Student: The target is an Ig-like domain-containing protein: MKRPVLLALALASPLLGGCRFNFVPLIPPATSVTLPTRITQAELKRAGEELRLSVTLDGRLEPGYLTVHWFDGSRDLGTDSVFLDAAKRTAELTLPAPAPGAYRAVLSFGGTVLRQVELYEVKP

The starting antibody Fv, numbered sequentially along each chain, is: VH: QVQLQQPGAEVVKPGASVRLSCKASGYTFINHPTNWVKQRPGQGLEWIGNIYPLLDVTNHNEKFKSKATLTADTSSSTAYMQLSSLTSDDSAVYYCARRDLETHAFDYWGQGTTLTVSS VL: DVQMTQSPASLSVSVGETVTITCRASENIKKKLAWYQQKQGKSPQLLVYAASNLLAGVPSRFSGSGSGTQYSLKINSLQSEDFGSYYCQHYKAAPFTFGSGTKLEIK

Every structure and effect on binding here is computed rather than measured.

What happens with H:Leu55 to Gln and H:His104 to Asn?

Tutor: H:Leu55, in CDR-H2, rests against the target's Phe71, Arg104, Val106 and Gln116. H:His104, in CDR-H3, touches Thr67 and Thr79 and hydrogen-bonds to Ser81. Predicted affinity falls sharply. No reliable pose emerges, so the cause is unclear.

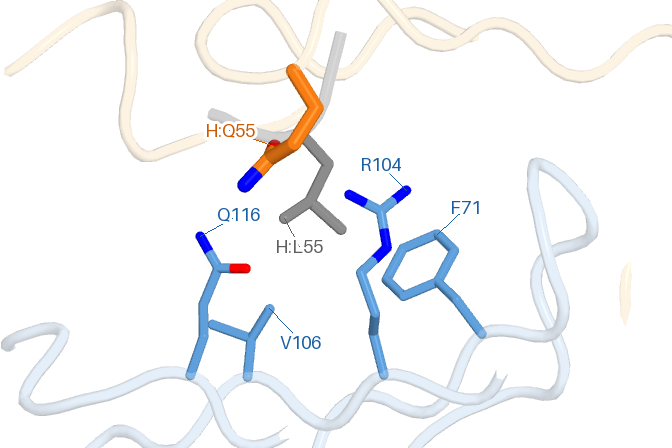
H:Leu55 to Gln overlaid on the earlier pose near Phe71, Arg104 and Val106, with the old side chain gray, the new orange and target residues blue. Dashes in these pictures mark polar contacts in a single prediction; the discussion ignores those that don't recur across predictions.

Student: And H:Tyr52 to Phe with H:His104 to Leu?

Tutor: H:Tyr52, in CDR-H2, lies against the target's His69 and Phe71. The predicted effect is strongly negative, again without a trustworthy pose to explain it.

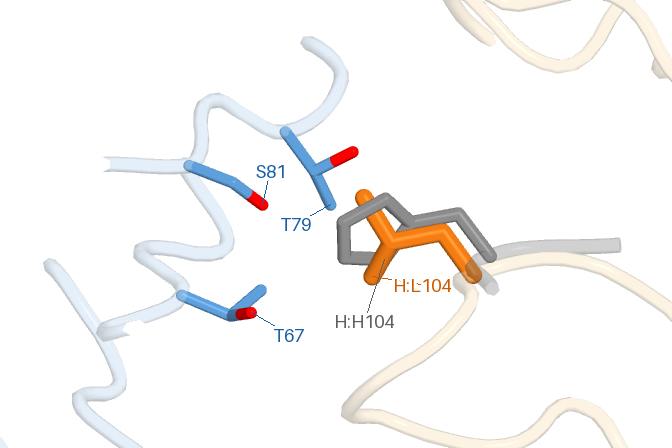
H:His104 to Leu, with Thr67, Thr79 and Ser81.

Student: What about H:Asn50 to Leu and L:Ala94 to Arg?

Tutor: H:Asn50, in CDR-H2, grazes the target's Asp76, while L:Ala94, in CDR-L3, bonds to it backbone to backbone. This mutant is predicted to be highly deleterious. Its pose is uncertain, but bulkier side chains may crowd that site.

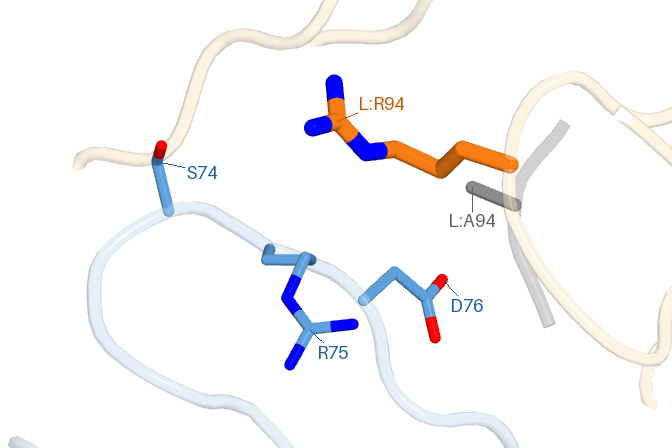
L:Ala94 to Arg, with Ser74, Arg75 and Asp76.

Student: H:Leu101 to Phe with H:His104 to Gly?

Tutor: H:Leu101, in CDR-H3, touches the target's Gly111 and bonds to Thr67 through its backbone. Predicted affinity drops steeply. The new ring reaches Thr67, His69 and Ser108 without that bond, and glycine only brushes Thr79. Lost packing and hydrogen bonds probably outweigh the gains.

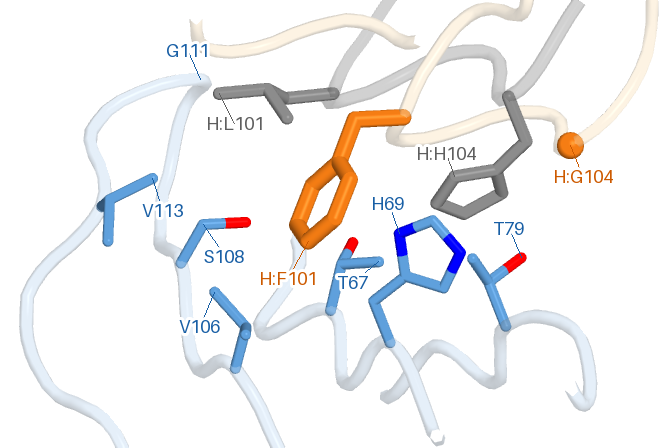
H:Leu101 to Phe and H:His104 to Gly, with Thr67, His69, Thr79 and Ser108.

Student: How do H:Pro33 to Ile and H:Val57 to Ile fare?

Tutor: H:Pro33, in CDR-H1, skims the target's His69, and H:Val57, in CDR-H2, contacts Phe71 and Ser74. The pair is predicted to be beneficial and becomes the reference. H:Ile33 lightly touches His69 and Asp76, while H:Ile57 keeps the same partners. Extra hydrophobic bulk may fit better, though two hydrogen bonds disappear elsewhere.

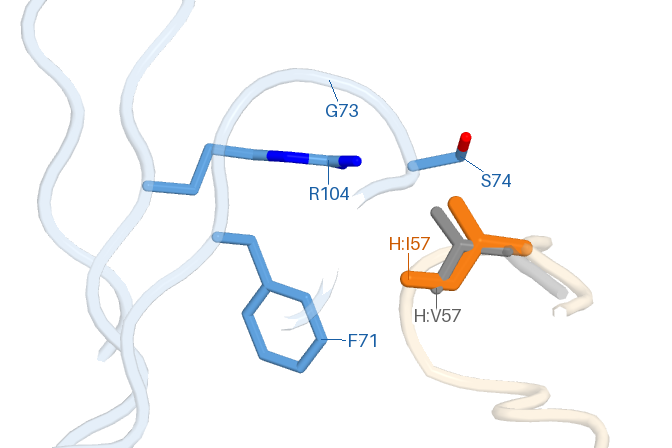
H:Val57 to Ile, with Phe71 and Ser74.

Student: What about H:Leu55 to Asp and L:Lys92 to Met?

Tutor: H:Leu55 now contacts the target's Phe71, Arg104 and Val106; L:Lys92, in CDR-L3, grazes Leu77 and Gly78. The predicted effect is very negative. Methionine remains peripheral, and aspartate trades the packing for a salt bridge to Arg104, perhaps a poor exchange on a partly hydrophobic patch.

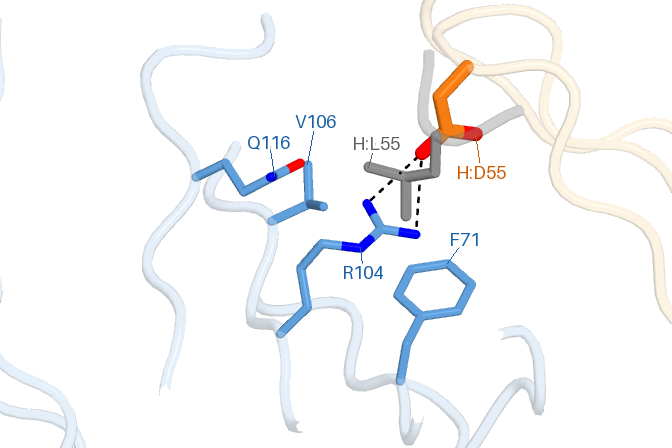
H:Leu55 to Asp, with Phe71, Arg104 and Val106.

Student: And H:Leu55 to Met with L:Lys32 to Thr?

Tutor: L:Lys32, in CDR-L1, hydrogen-bonds to the backbone of the target's Thr79. Predicted affinity falls a long way. Methionine preserves leucine's contacts, adds Gln116 and makes a backbone bond to Arg104, but the short threonine loses hold of the target, making it the likelier cause.

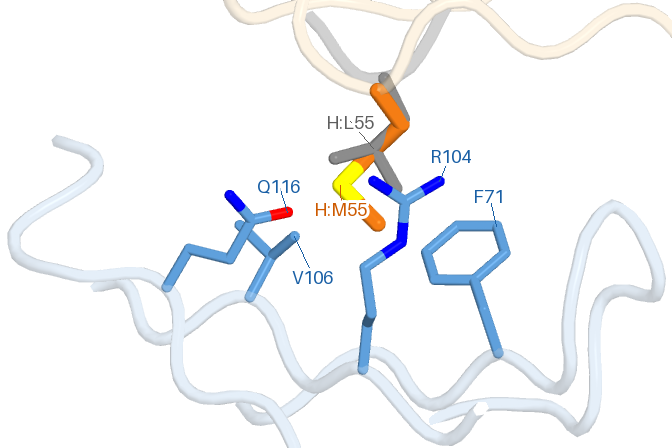
H:Leu55 to Met, with Phe71, Arg104, Val106 and Gln116.

Student: H:Asn31 to Leu with L:Lys30 to Tyr?

Tutor: H:Asn31, in CDR-H1, touches the target's Val113; L:Lys30, in CDR-L1, has no lasting contact. Predicted affinity rises, and this becomes the reference. The pose shifts: leucine meets Gly111, tyrosine meets Pro96, H:Asn50 bonds to Asp76, and H:Leu55 leaves Phe71 and Arg104. Rings stack well on proline, which may help, but neither replacement is isolated.

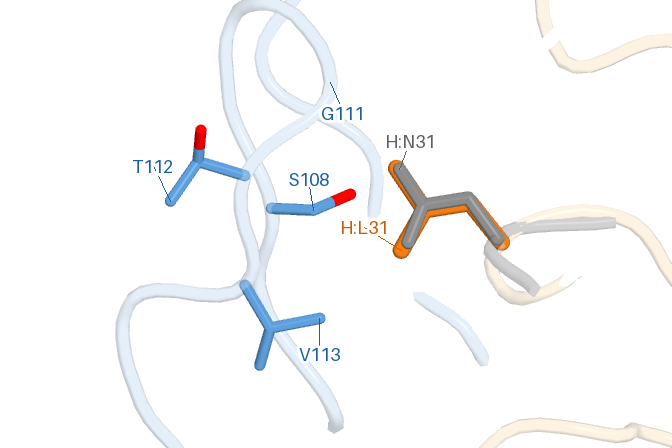
H:Asn31 to Leu, with the old binder overlaid on the new pose near Gly111 and Val113.

Student: What follows from H:Tyr52 to Val and H:Thr58 to Lys?

Tutor: H:Tyr52 spans the target's His69 and Phe71, and H:Thr58, in CDR-H2, brushes Ser74. The mutant is predicted to be strongly deleterious. Valine retains only His69, and lysine finds no stable partner. Reaching Phe71 may take a large ring.

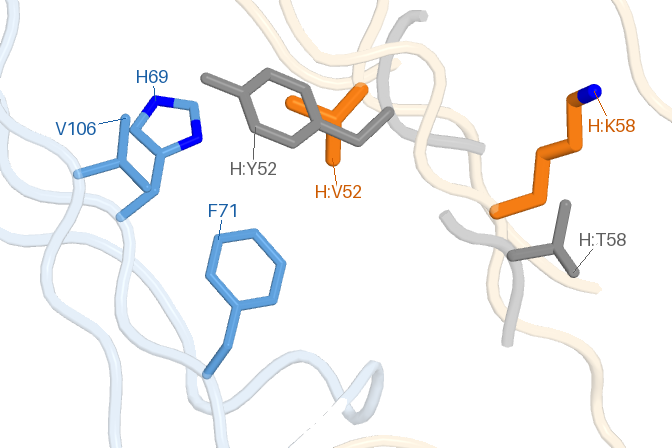
H:Tyr52 to Val and H:Thr58 to Lys, with His69, Phe71 and Val106.

Student: And H:Tyr52 to Phe with H:His104 to Ile?

Tutor: H:His104 now lies along the target's Thr79, Asp80 and Ser81, hydrogen-bonding to Thr79. The predicted effect is positive, so both replacements join the reference. Phenylalanine keeps His69 and Phe71 and adds Val106. Isoleucine sits against Thr79 and Asp80, while H:Arg99 takes over bonding to Thr79.

Student: Why does that differ from H:Phe52 with H:Leu104?

Tutor: Isoleucine's branching may fit better, but the reference also differs at four other positions, so the cause remains open.

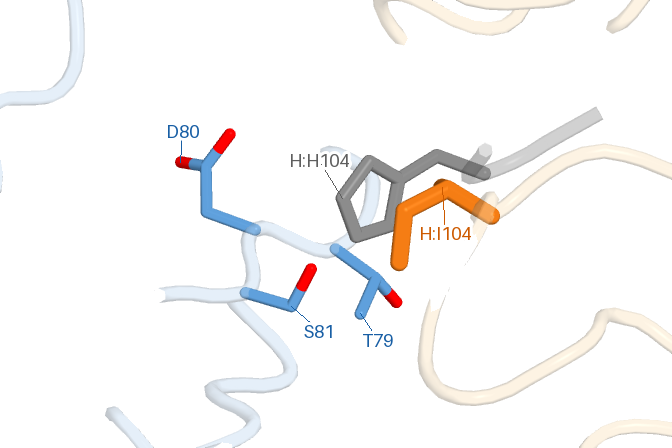
H:His104 to Ile, with Thr79, Asp80 and Ser81.

Student: What about H:Leu54 to Asp and L:Ala93 to Pro?

Tutor: H:Leu54, in CDR-H2, skims the target's Val106 and Val113; L:Ala93, in CDR-L3, contacts Leu77. Predicted affinity falls heavily. Aspartate still grazes Val113 and proline keeps Leu77, so contacts explain little. Charge beside valine or a constrained loop could be costly.

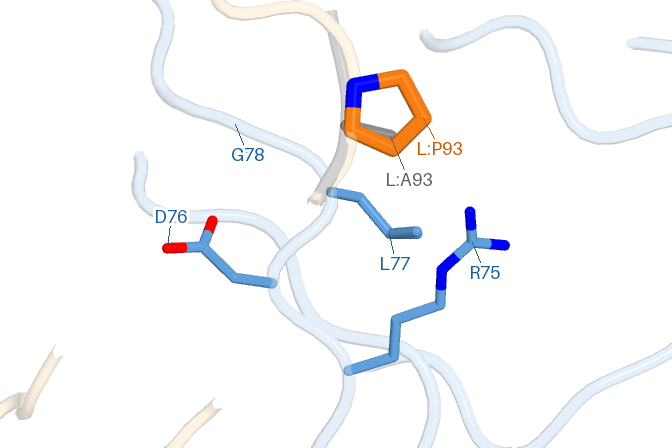
L:Ala93 to Pro, with Asp76, Leu77 and Gly78.

Student: H:Asn59 to Asp with L:Ala94 to Thr?

Tutor: H:Asn59, in CDR-H2, bonds to the target backbone at Ser74 and Asp76; L:Ala94 now uses its backbone to hold Arg75 and Asp76. A large negative effect is predicted. Threonine adds a bond to Asp76, but aspartate loses Ser74. It lacks asparagine's side-chain donor and may repel Asp76.

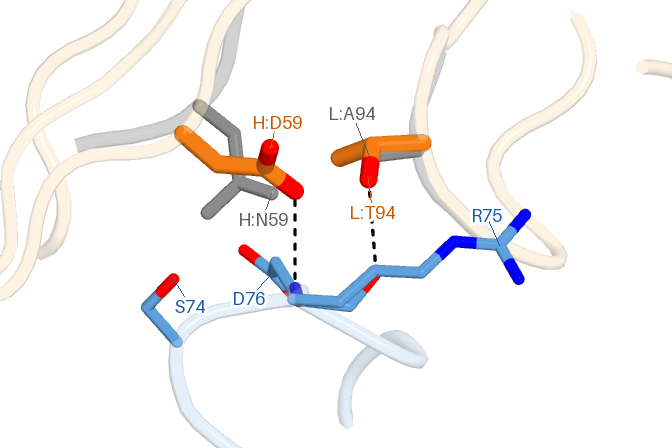
H:Asn59 to Asp and L:Ala94 to Thr, with Ser74, Arg75 and Asp76.

Student: How about H:Leu31 to Gly and H:Arg99 to Leu?

Tutor: H:Leu31 covers the target's Gly111 and Val113, its backbone bonding to His69. H:Arg99, in CDR-H3, forms a salt bridge with Asp76 and bonds to Thr79. The pair is predicted to be severely deleterious. Glycine only brushes Val113, and leucine only His69 and Thr79, so both probably give up useful anchors.

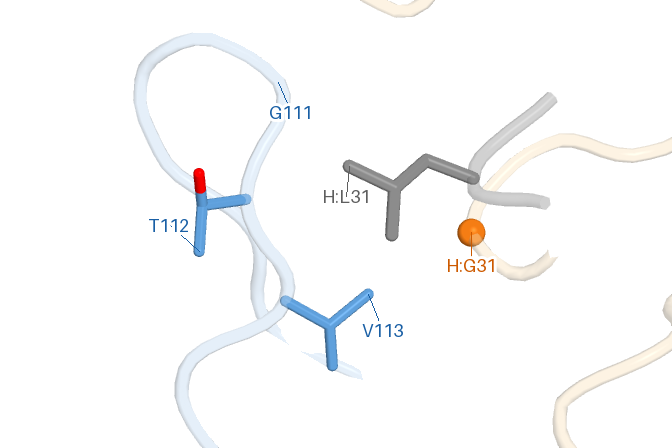
H:Leu31 to Gly, with Gly111, Thr112 and Val113.

Student: And H:Ile57 to Val with L:Tyr30 to Asn?

Tutor: H:Ile57 touches the target's Phe71 and Ser74, and L:Tyr30 rests on Pro96. Predicted affinity declines greatly. Valine keeps both partners, whereas asparagine loses Pro96, which suggests the ring matters, though contacts also vanish elsewhere.

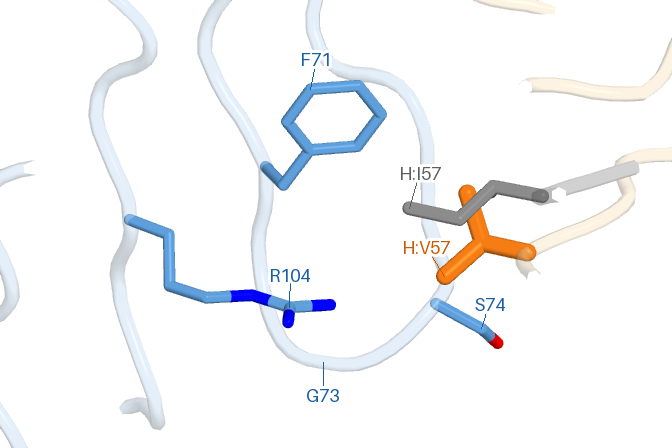
H:Ile57 to Val, with Phe71 and Ser74.

Student: What about H:Leu31 to Met and L:Lys32 to Leu?

Tutor: H:Leu31 sits as before, and L:Lys32 now forms a salt bridge with the target's Asp80. The predicted effect is strongly negative. No dependable pose results, although losing the lysine's charge is a plausible cause.

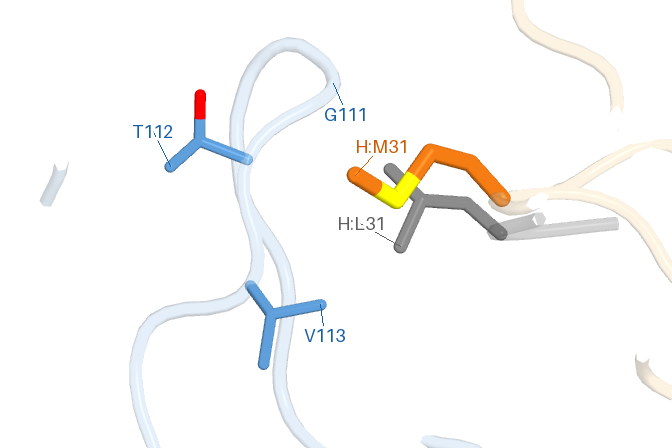
H:Leu31 to Met overlaid on the earlier pose, with Gly111, Thr112 and Val113.

Student: Which design is best overall?

Tutor: The one carrying H:Leu31, H:Ile33, H:Phe52, H:Ile57, H:Ile104 and L:Tyr30. Its modelled interface is confident, and its predicted affinity is far above the start's: VH: QVQLQQPGAEVVKPGASVRLSCKASGYTFILHITNWVKQRPGQGLEWIGNIFPLLDITNHNEKFKSKATLTADTSSSTAYMQLSSLTSDDSAVYYCARRDLETIAFDYWGQGTTLTVSS VL: DVQMTQSPASLSVSVGETVTITCRASENIYKKLAWYQQKQGKSPQLLVYAASNLLAGVPSRFSGSGSGTQYSLKINSLQSEDFGSYYCQHYKAAPFTFGSGTKLEIK

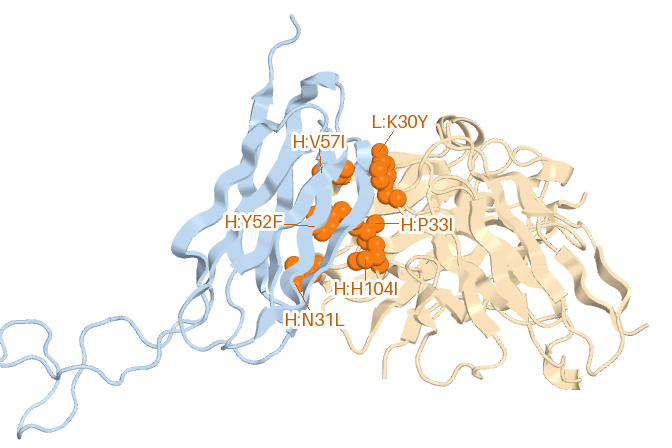
The final complex, with the target pale blue, the binder pale orange and changed side chains as orange spheres.

Student: What does this target want from a binder?

Tutor: The predictions favor hydrophobic side chains on its exposed strands: an aromatic ring at H:52 over His69, Phe71 and Val106, flanked by isoleucines at H:33 and H:57, and isoleucine at H:104 against Thr79 and Asp80. Further out, they favor leucine at H:31 by Gly111 and Val113, and tyrosine at L:30 on Pro96.

They also favor keeping the polar anchors: H:Arg99 and L:Lys32 opposite the target's Asp76 and Asp80, H:Asn50 and H:Asn59 around Asp76, and the backbone bonds of L:Ala94 and H:Leu101. They argue against removing those positive charges, shrinking H:52 or L:30, enlarging L:94, or placing aspartate at H:54, H:55 or H:59. Since replacements come in pairs, each preference is an inference.